# Refining a minibinder against ATP synthase subunit delta

The starting design is a 63-residue minibinder whose two helices lie against a largely helical surface of ATP synthase subunit delta.

Target sequence: MAEGAIGISGLAGRYATALFELARDKDEISSTESDLLALGTALESSRDLSRLINSPAIAREQQARAMGVVAEKMSLNTLTKNFLGLLARNRRLFALEQIVRAFTELSTHERGETTVEVVSAMPLSDMQLSDIALQLREAAGRKVIVRSRVDGSLLGGLIVKIGSRMIDNSLSNKLERMKLAMKGIG

Starting binder sequence: DDEDDDLEDLLELAKEWSEFWIEEIKLSADDDDDETKEMLLELYKAMMKKFKREFKELLLLKK

The binder's first helix sets aromatic and acidic side chains against the region around target Arg14 and Tyr15. Its second helix covers a nonpolar patch that includes target Leu22, Phe83 and Leu86, then runs past target Glu21 and Asp25 toward the target's C-terminal segment.

All structures and changes in binding here come from computation, not experiment. Each step makes substitutions in the incumbent, the best binder so far.

## Step 1: Phe20Ile

Binder Phe20, in the first helix, rests against target Ile6, Leu11, Arg14 and Tyr15. With isoleucine there, the design ranks far worse. Ile20 reaches only Arg14, and binder Trp17 loses target Thr17. New contacts with target Arg89 and Asn90 do not compensate. The smaller, branched side chain probably cannot fill the space the ring occupied, so hydrophobicity alone seems insufficient.

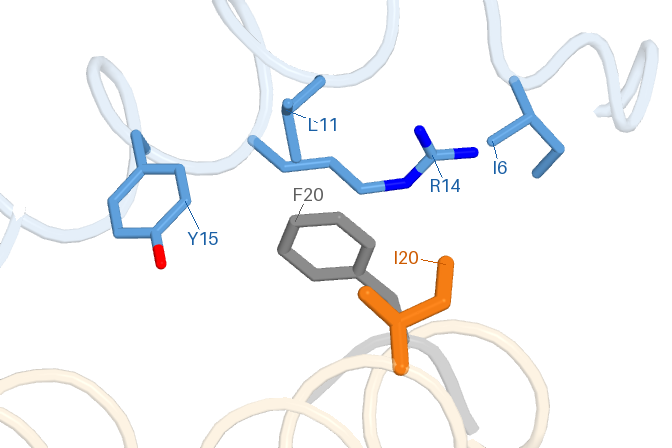
Phe20Ile, with the old side chain in gray, the new one in orange, and target Ile6, Leu11, Arg14 and Tyr15 in blue. In every panel, a dashed line is a polar contact in that particular model; the text follows the consensus of the predictions, so the two can differ.

## Step 2: Glu16Gln

In the same helix, binder Glu16 forms a salt bridge with target Arg14 but lies near the like charge of target Asp168. Glutamine leaves the ranking about level, and the incumbent stays. Gln16 only grazes Arg14. Removing the charge may give up an attraction and relieve a repulsion in similar measure.

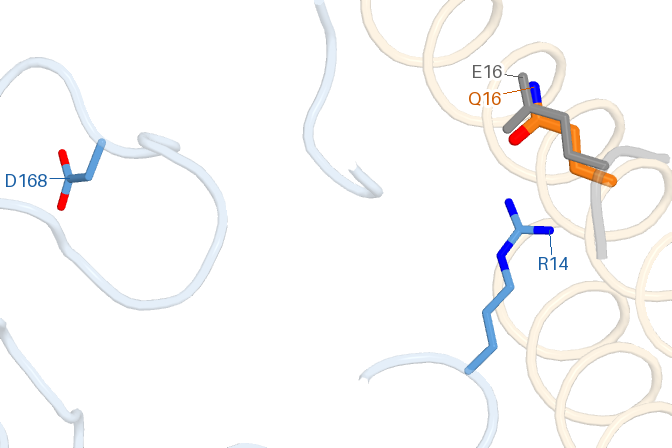
Glu16Gln beside target Arg14 and Asp168.

## Step 3: Glu24Gly and Leu40Tyr

Binder Glu24, in the first helix, lies against target Tyr15 and hydrogen-bonds to it, makes a backbone hydrogen bond with target Asn90, and pairs with target Arg92. Binder Leu40, in the second helix, touches target Leu86. Predicted affinity decreases sharply, and the variant cannot be placed reliably on the target. Glycine removes a polar network and tends to destabilize helices, while tyrosine may crowd the interface. Either could be responsible.

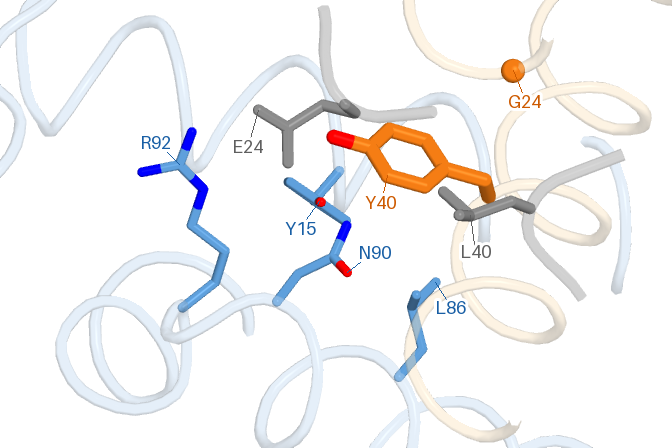
Glu24Gly and Leu40Tyr laid onto the earlier pose, with target Tyr15, Leu86, Asn90 and Arg92.

## Step 4: Trp17Phe

The indole of binder Trp17, in the first helix, leans on target Arg14 and Thr17. The phenylalanine variant ranks about the same and is not kept. Phe17 retains only Arg14, and binder Glu16 loses its salt bridge to that residue. A smaller aromatic ring apparently does enough here.

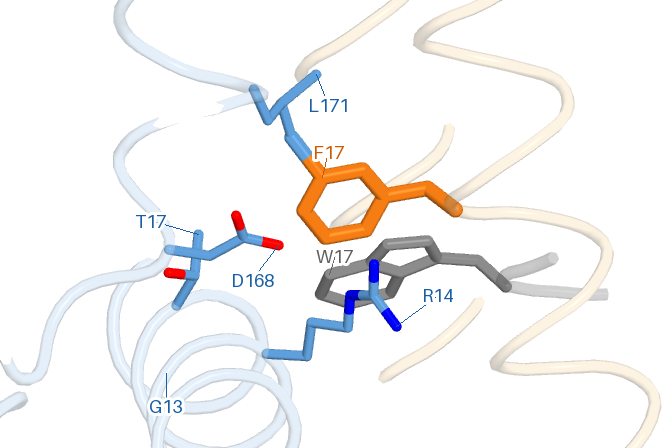
Trp17Phe among target Gly13, Arg14, Thr17, Asp168 and Leu171.

## Step 5: Asp9Ile

Early in the first helix, binder Asp9 makes a salt bridge with target Lys174. Predicted affinity is essentially unchanged by isoleucine, so the starting design remains the incumbent. Ile9 finds no lasting partner. The bridge probably contributes little, as is common for ion pairs that compete with water.

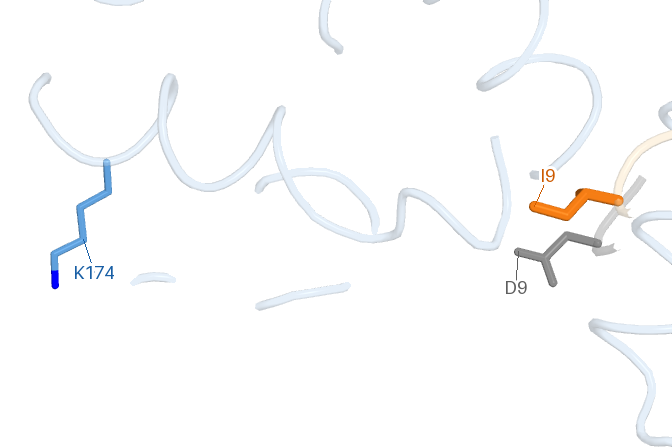
Asp9Ile near target Lys174.

## Step 6: Glu24Arg and Lys50Arg

Binder Glu24 engages target Tyr15, Asn90 and Arg92. In the second helix, binder Lys50 lies along target Thr17 and Glu21 and hydrogen-bonds to target Ser172. The pair of arginines ranks far lower, with no dependable binding geometry. A positive charge facing Arg92 is a plausible cause, although this step cannot separate it from the more conservative Lys50Arg.

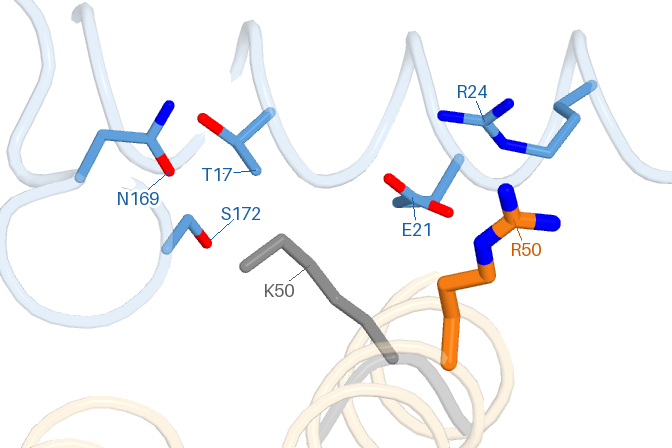
Lys50Arg laid onto the earlier pose, with target Thr17, Glu21 and Ser172.

## Step 7: Phe20Tyr and Leu58Phe

Binder Phe20 contacts target Ile6, Leu11, Arg14 and Tyr15, while binder Leu58, late in the second helix, meets target Leu175. This variant ranks worse. Tyr20 keeps only Arg14, and Phe58 has no consistent contact. Binder Glu16 loses its salt bridge, though binder Asp33 gains target Arg89. Tyrosine sheds the same partners as isoleucine did, suggesting a site that suits phenylalanine's shape, but Leu58Phe may share the blame.

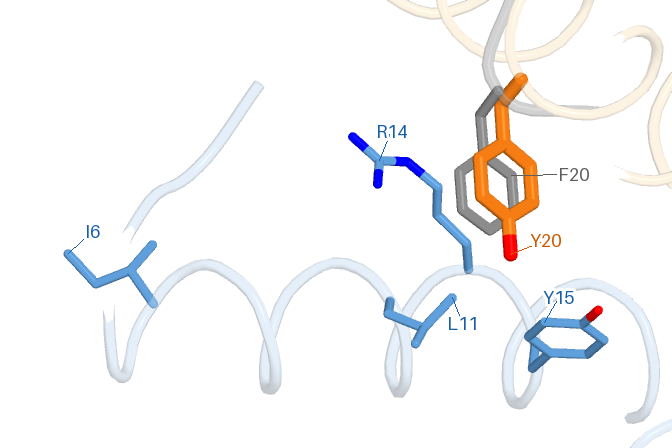
Phe20Tyr with target Ile6, Leu11, Arg14 and Tyr15.

## Step 8: Asp31Asn and Thr36Ser

Binder Asp31, in the connecting loop, brushes target Arg60, and binder Thr36, in the second helix, sits against target Leu86 and Arg89. Predicted affinity increases, and this variant becomes the incumbent. Ser36 keeps both partners, while Asn31 lightly touches target Arg60, Arg89 and Asn90. Binder Asp30 gains a backbone hydrogen bond with target Arg60, binder Asp33 meets target Arg89, and binder Leu43 reaches target Tyr15. Together the substitutions may let the loop settle closer, but neither can be credited alone.

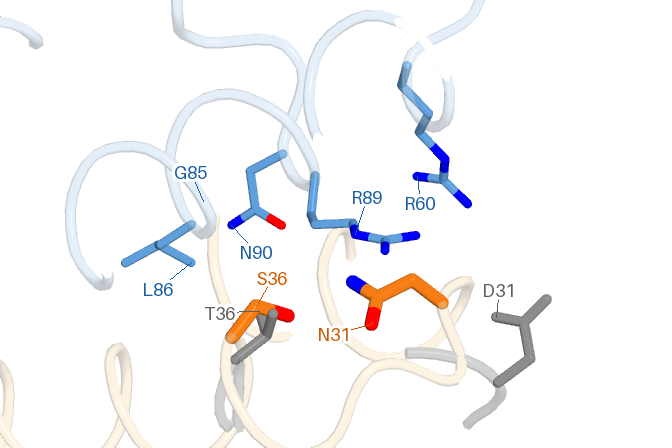
Asp31Asn and Thr36Ser with target Arg60, Leu86, Arg89 and Asn90.

## Step 9: Glu35Asp and Glu54Met

Both positions lie in the binder's second helix. Glu35 skims target Asn82, and Glu54 has no stable partner in the new incumbent. The ranking hardly moves, and neither substitution is retained. The binder shifts, and its Asp30 loses the bond to target Arg60. Asp35 makes no persistent contact, and Met54 only just reaches target Leu175 and Lys179, so both positions appear peripheral.

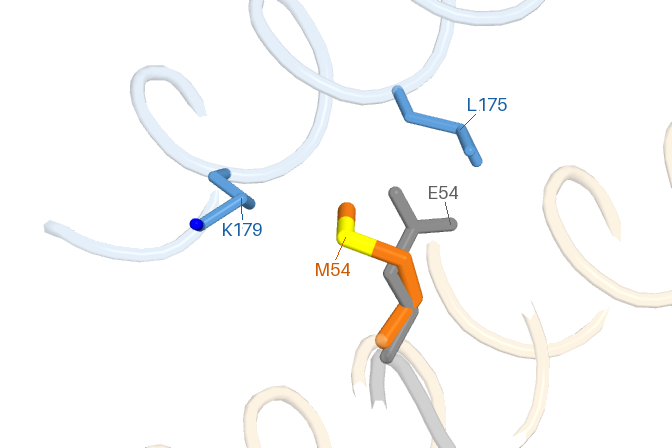
Glu54Met near target Leu175 and Lys179, with the old binder laid onto the new pose.

## Step 10: Lys50His

In the incumbent, binder Lys50 rests against target Glu21 and forms a salt bridge with it. Histidine ranks lower. It still touches Glu21, but the bridge is gone, as is the bond from binder Asp30 to target Arg60. Shorter and mostly uncharged at neutral pH, histidine is probably a poorer partner for the carboxylate.

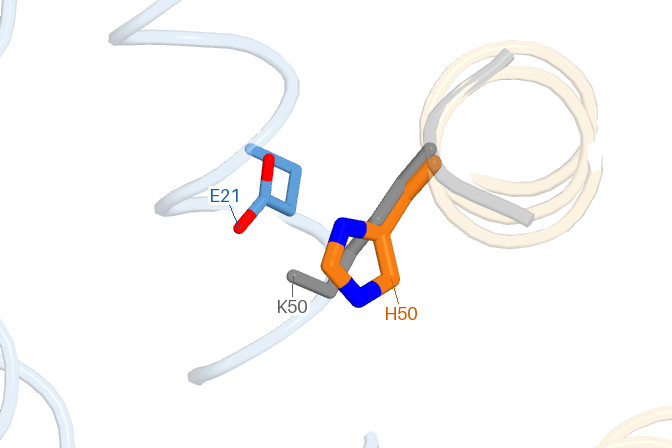
Lys50His beside target Glu21, with the old binder laid onto the new pose.

## Step 11: Asp33Met and Lys50Ser

Binder Asp33, in the loop, forms a salt bridge with target Arg89, as binder Lys50 does with target Glu21. Replacing both brings a large decrease in predicted affinity. Met33 and Ser50 touch the same partners without pairing charges. Binder Ser36 also loses target Leu86 and Arg89, and binder Asp30 loses target Arg60. Removing both bridges may loosen the fit, though each substitution's share is unknown.

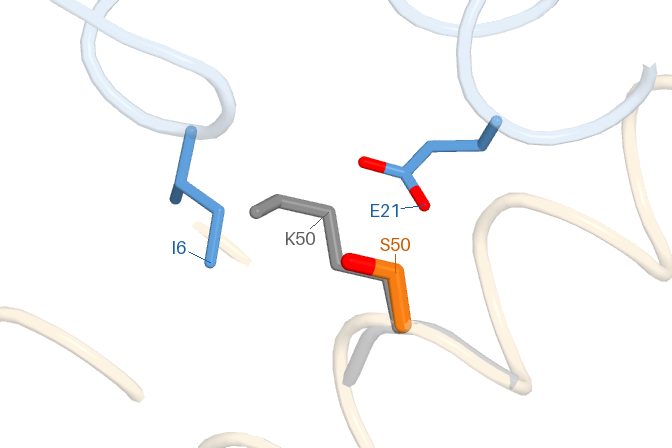
Lys50Ser with target Ile6 and Glu21, the old binder laid onto the new pose.

## Step 12: Ile25Phe

Binder Ile25, in the first helix, has no sustained contact with the target. With phenylalanine the design ranks higher and takes over as incumbent. Phe25 has no such contact either, so the interface does not explain the gain. An effect on the binder's own packing is possible.

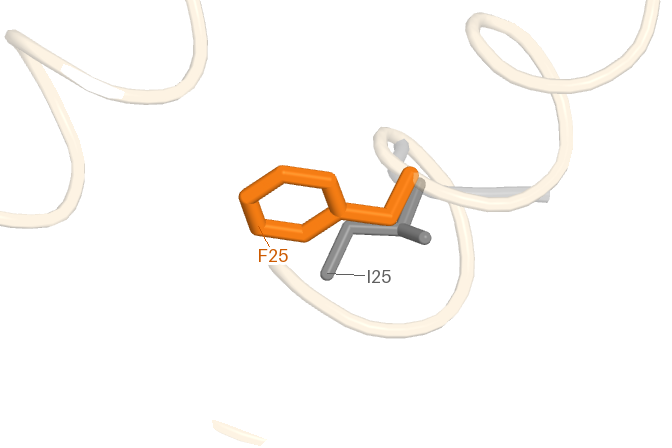
Ile25Phe, with no target residue close enough to be drawn.

## Step 13: Lys49Arg

From the second helix, binder Lys49 forms a salt bridge with target Asp25. Arginine ranks about equally, and lysine stays. Arg49 makes the same bridge, which suggests that either positive side chain serves.

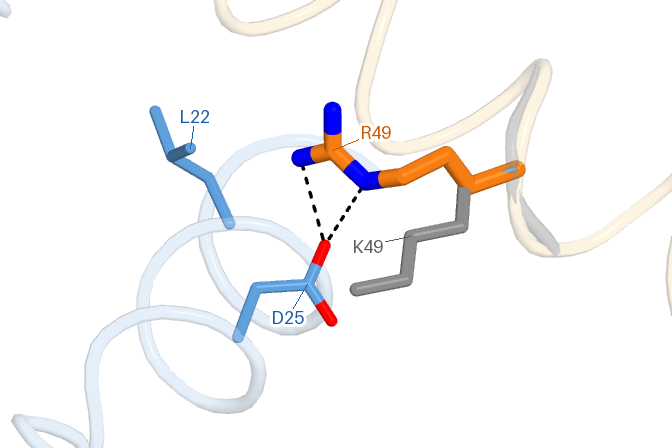
Lys49Arg near target Leu22 and Asp25, with the old binder laid onto the new pose.

## Step 14: Glu16Phe

Binder Glu16 still pairs with target Arg14. Predicted affinity decreases when phenylalanine replaces it. The ring lies against target Gly10 and Arg14, but binder Trp17 loses target Ala18, and binder Lys50 loses its bridge to target Glu21. Since neutral glutamine was tolerated in the starting design, bulk that disturbs other contacts is a likelier cause than the missing charge.

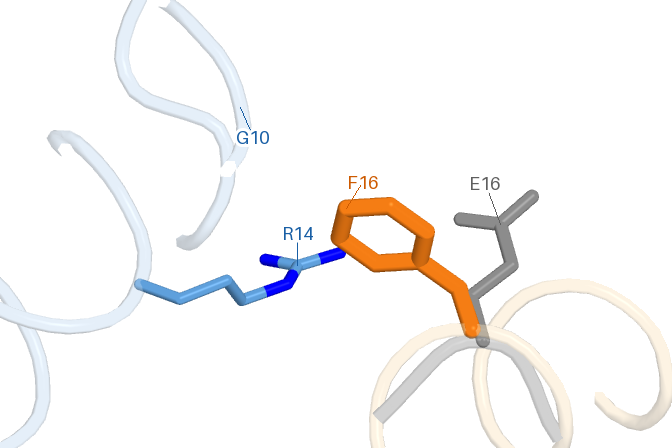
Glu16Phe by target Gly10 and Arg14, with the old binder laid onto the new pose.

## Step 15: Glu23Ala and Glu24Ile

In the first helix, binder Glu23 makes glancing contact with target Arg92. Binder Glu24 forms a salt bridge with that arginine and hydrogen-bonds to target Tyr15 and Asn90. The variant ranks far worse, and its position on the target is uncertain. Isoleucine's side chain can make none of those polar bonds, which probably matters, although Glu23Ala may contribute.

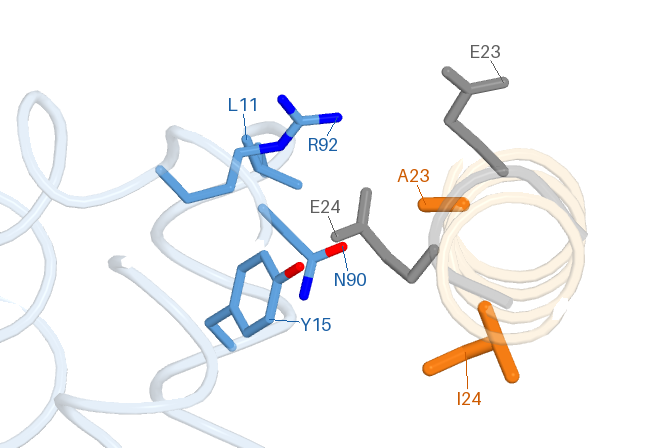
Glu23Ala and Glu24Ile with target Leu11, Tyr15, Asn90 and Arg92.

## The final design: Ile25Phe, Asp31Asn and Thr36Ser

The best design is the incumbent from step 12. It carries these three substitutions and ranks far better than the start, with a confidently modelled interface.

Final binder sequence: DDEDDDLEDLLELAKEWSEFWIEEFKLSADNDDDESKEMLLELYKAMMKKFKREFKELLLLKK

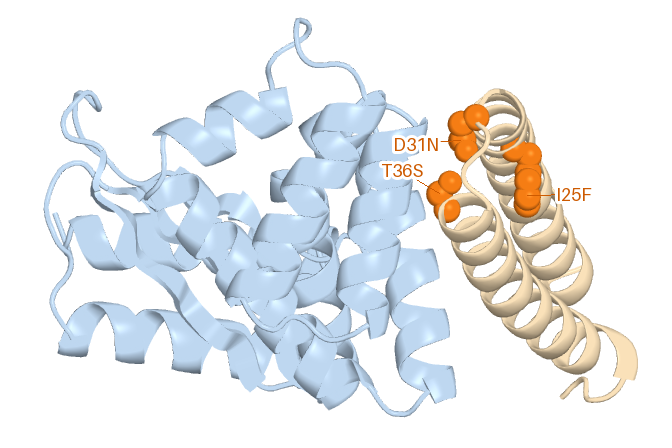
The final complex, with the target in pale blue, the binder in pale orange, and the side chains changed by Ile25Phe, Asp31Asn and Thr36Ser as orange spheres.

## What this target wants from a binder

On the binder's first helix, the predictions favor phenylalanine at position 20, against target Leu11, Arg14 and Tyr15, and glutamate at 24, bonded to target Tyr15, Asn90 and Arg92. Every variant lacking Glu24 ranks far worse, although each carries a second substitution. Position 17 accepts either tryptophan or phenylalanine.

On the second helix, nonpolar binder Met39, Leu40, Leu43 and Met47 cover the patch around target Ala18, Leu22, Phe83 and Leu86. None is varied alone, so their role is inferred from contacts. Lysine is favored at binder position 50, opposite target Glu21, and either lysine or arginine fits at 49. In and around the binder's loop, the predictions favor Phe25 and the pairing of Asn31 with Ser36, with Asp33 facing target Arg89.

Contacts with the target's C-terminal segment look dispensable and are absent from the final interface. The binder changes to avoid, on these predictions, are reshaping Phe20, replacing Glu24, putting a bulky ring at 16, and removing the charges that face target Glu21 and Arg89.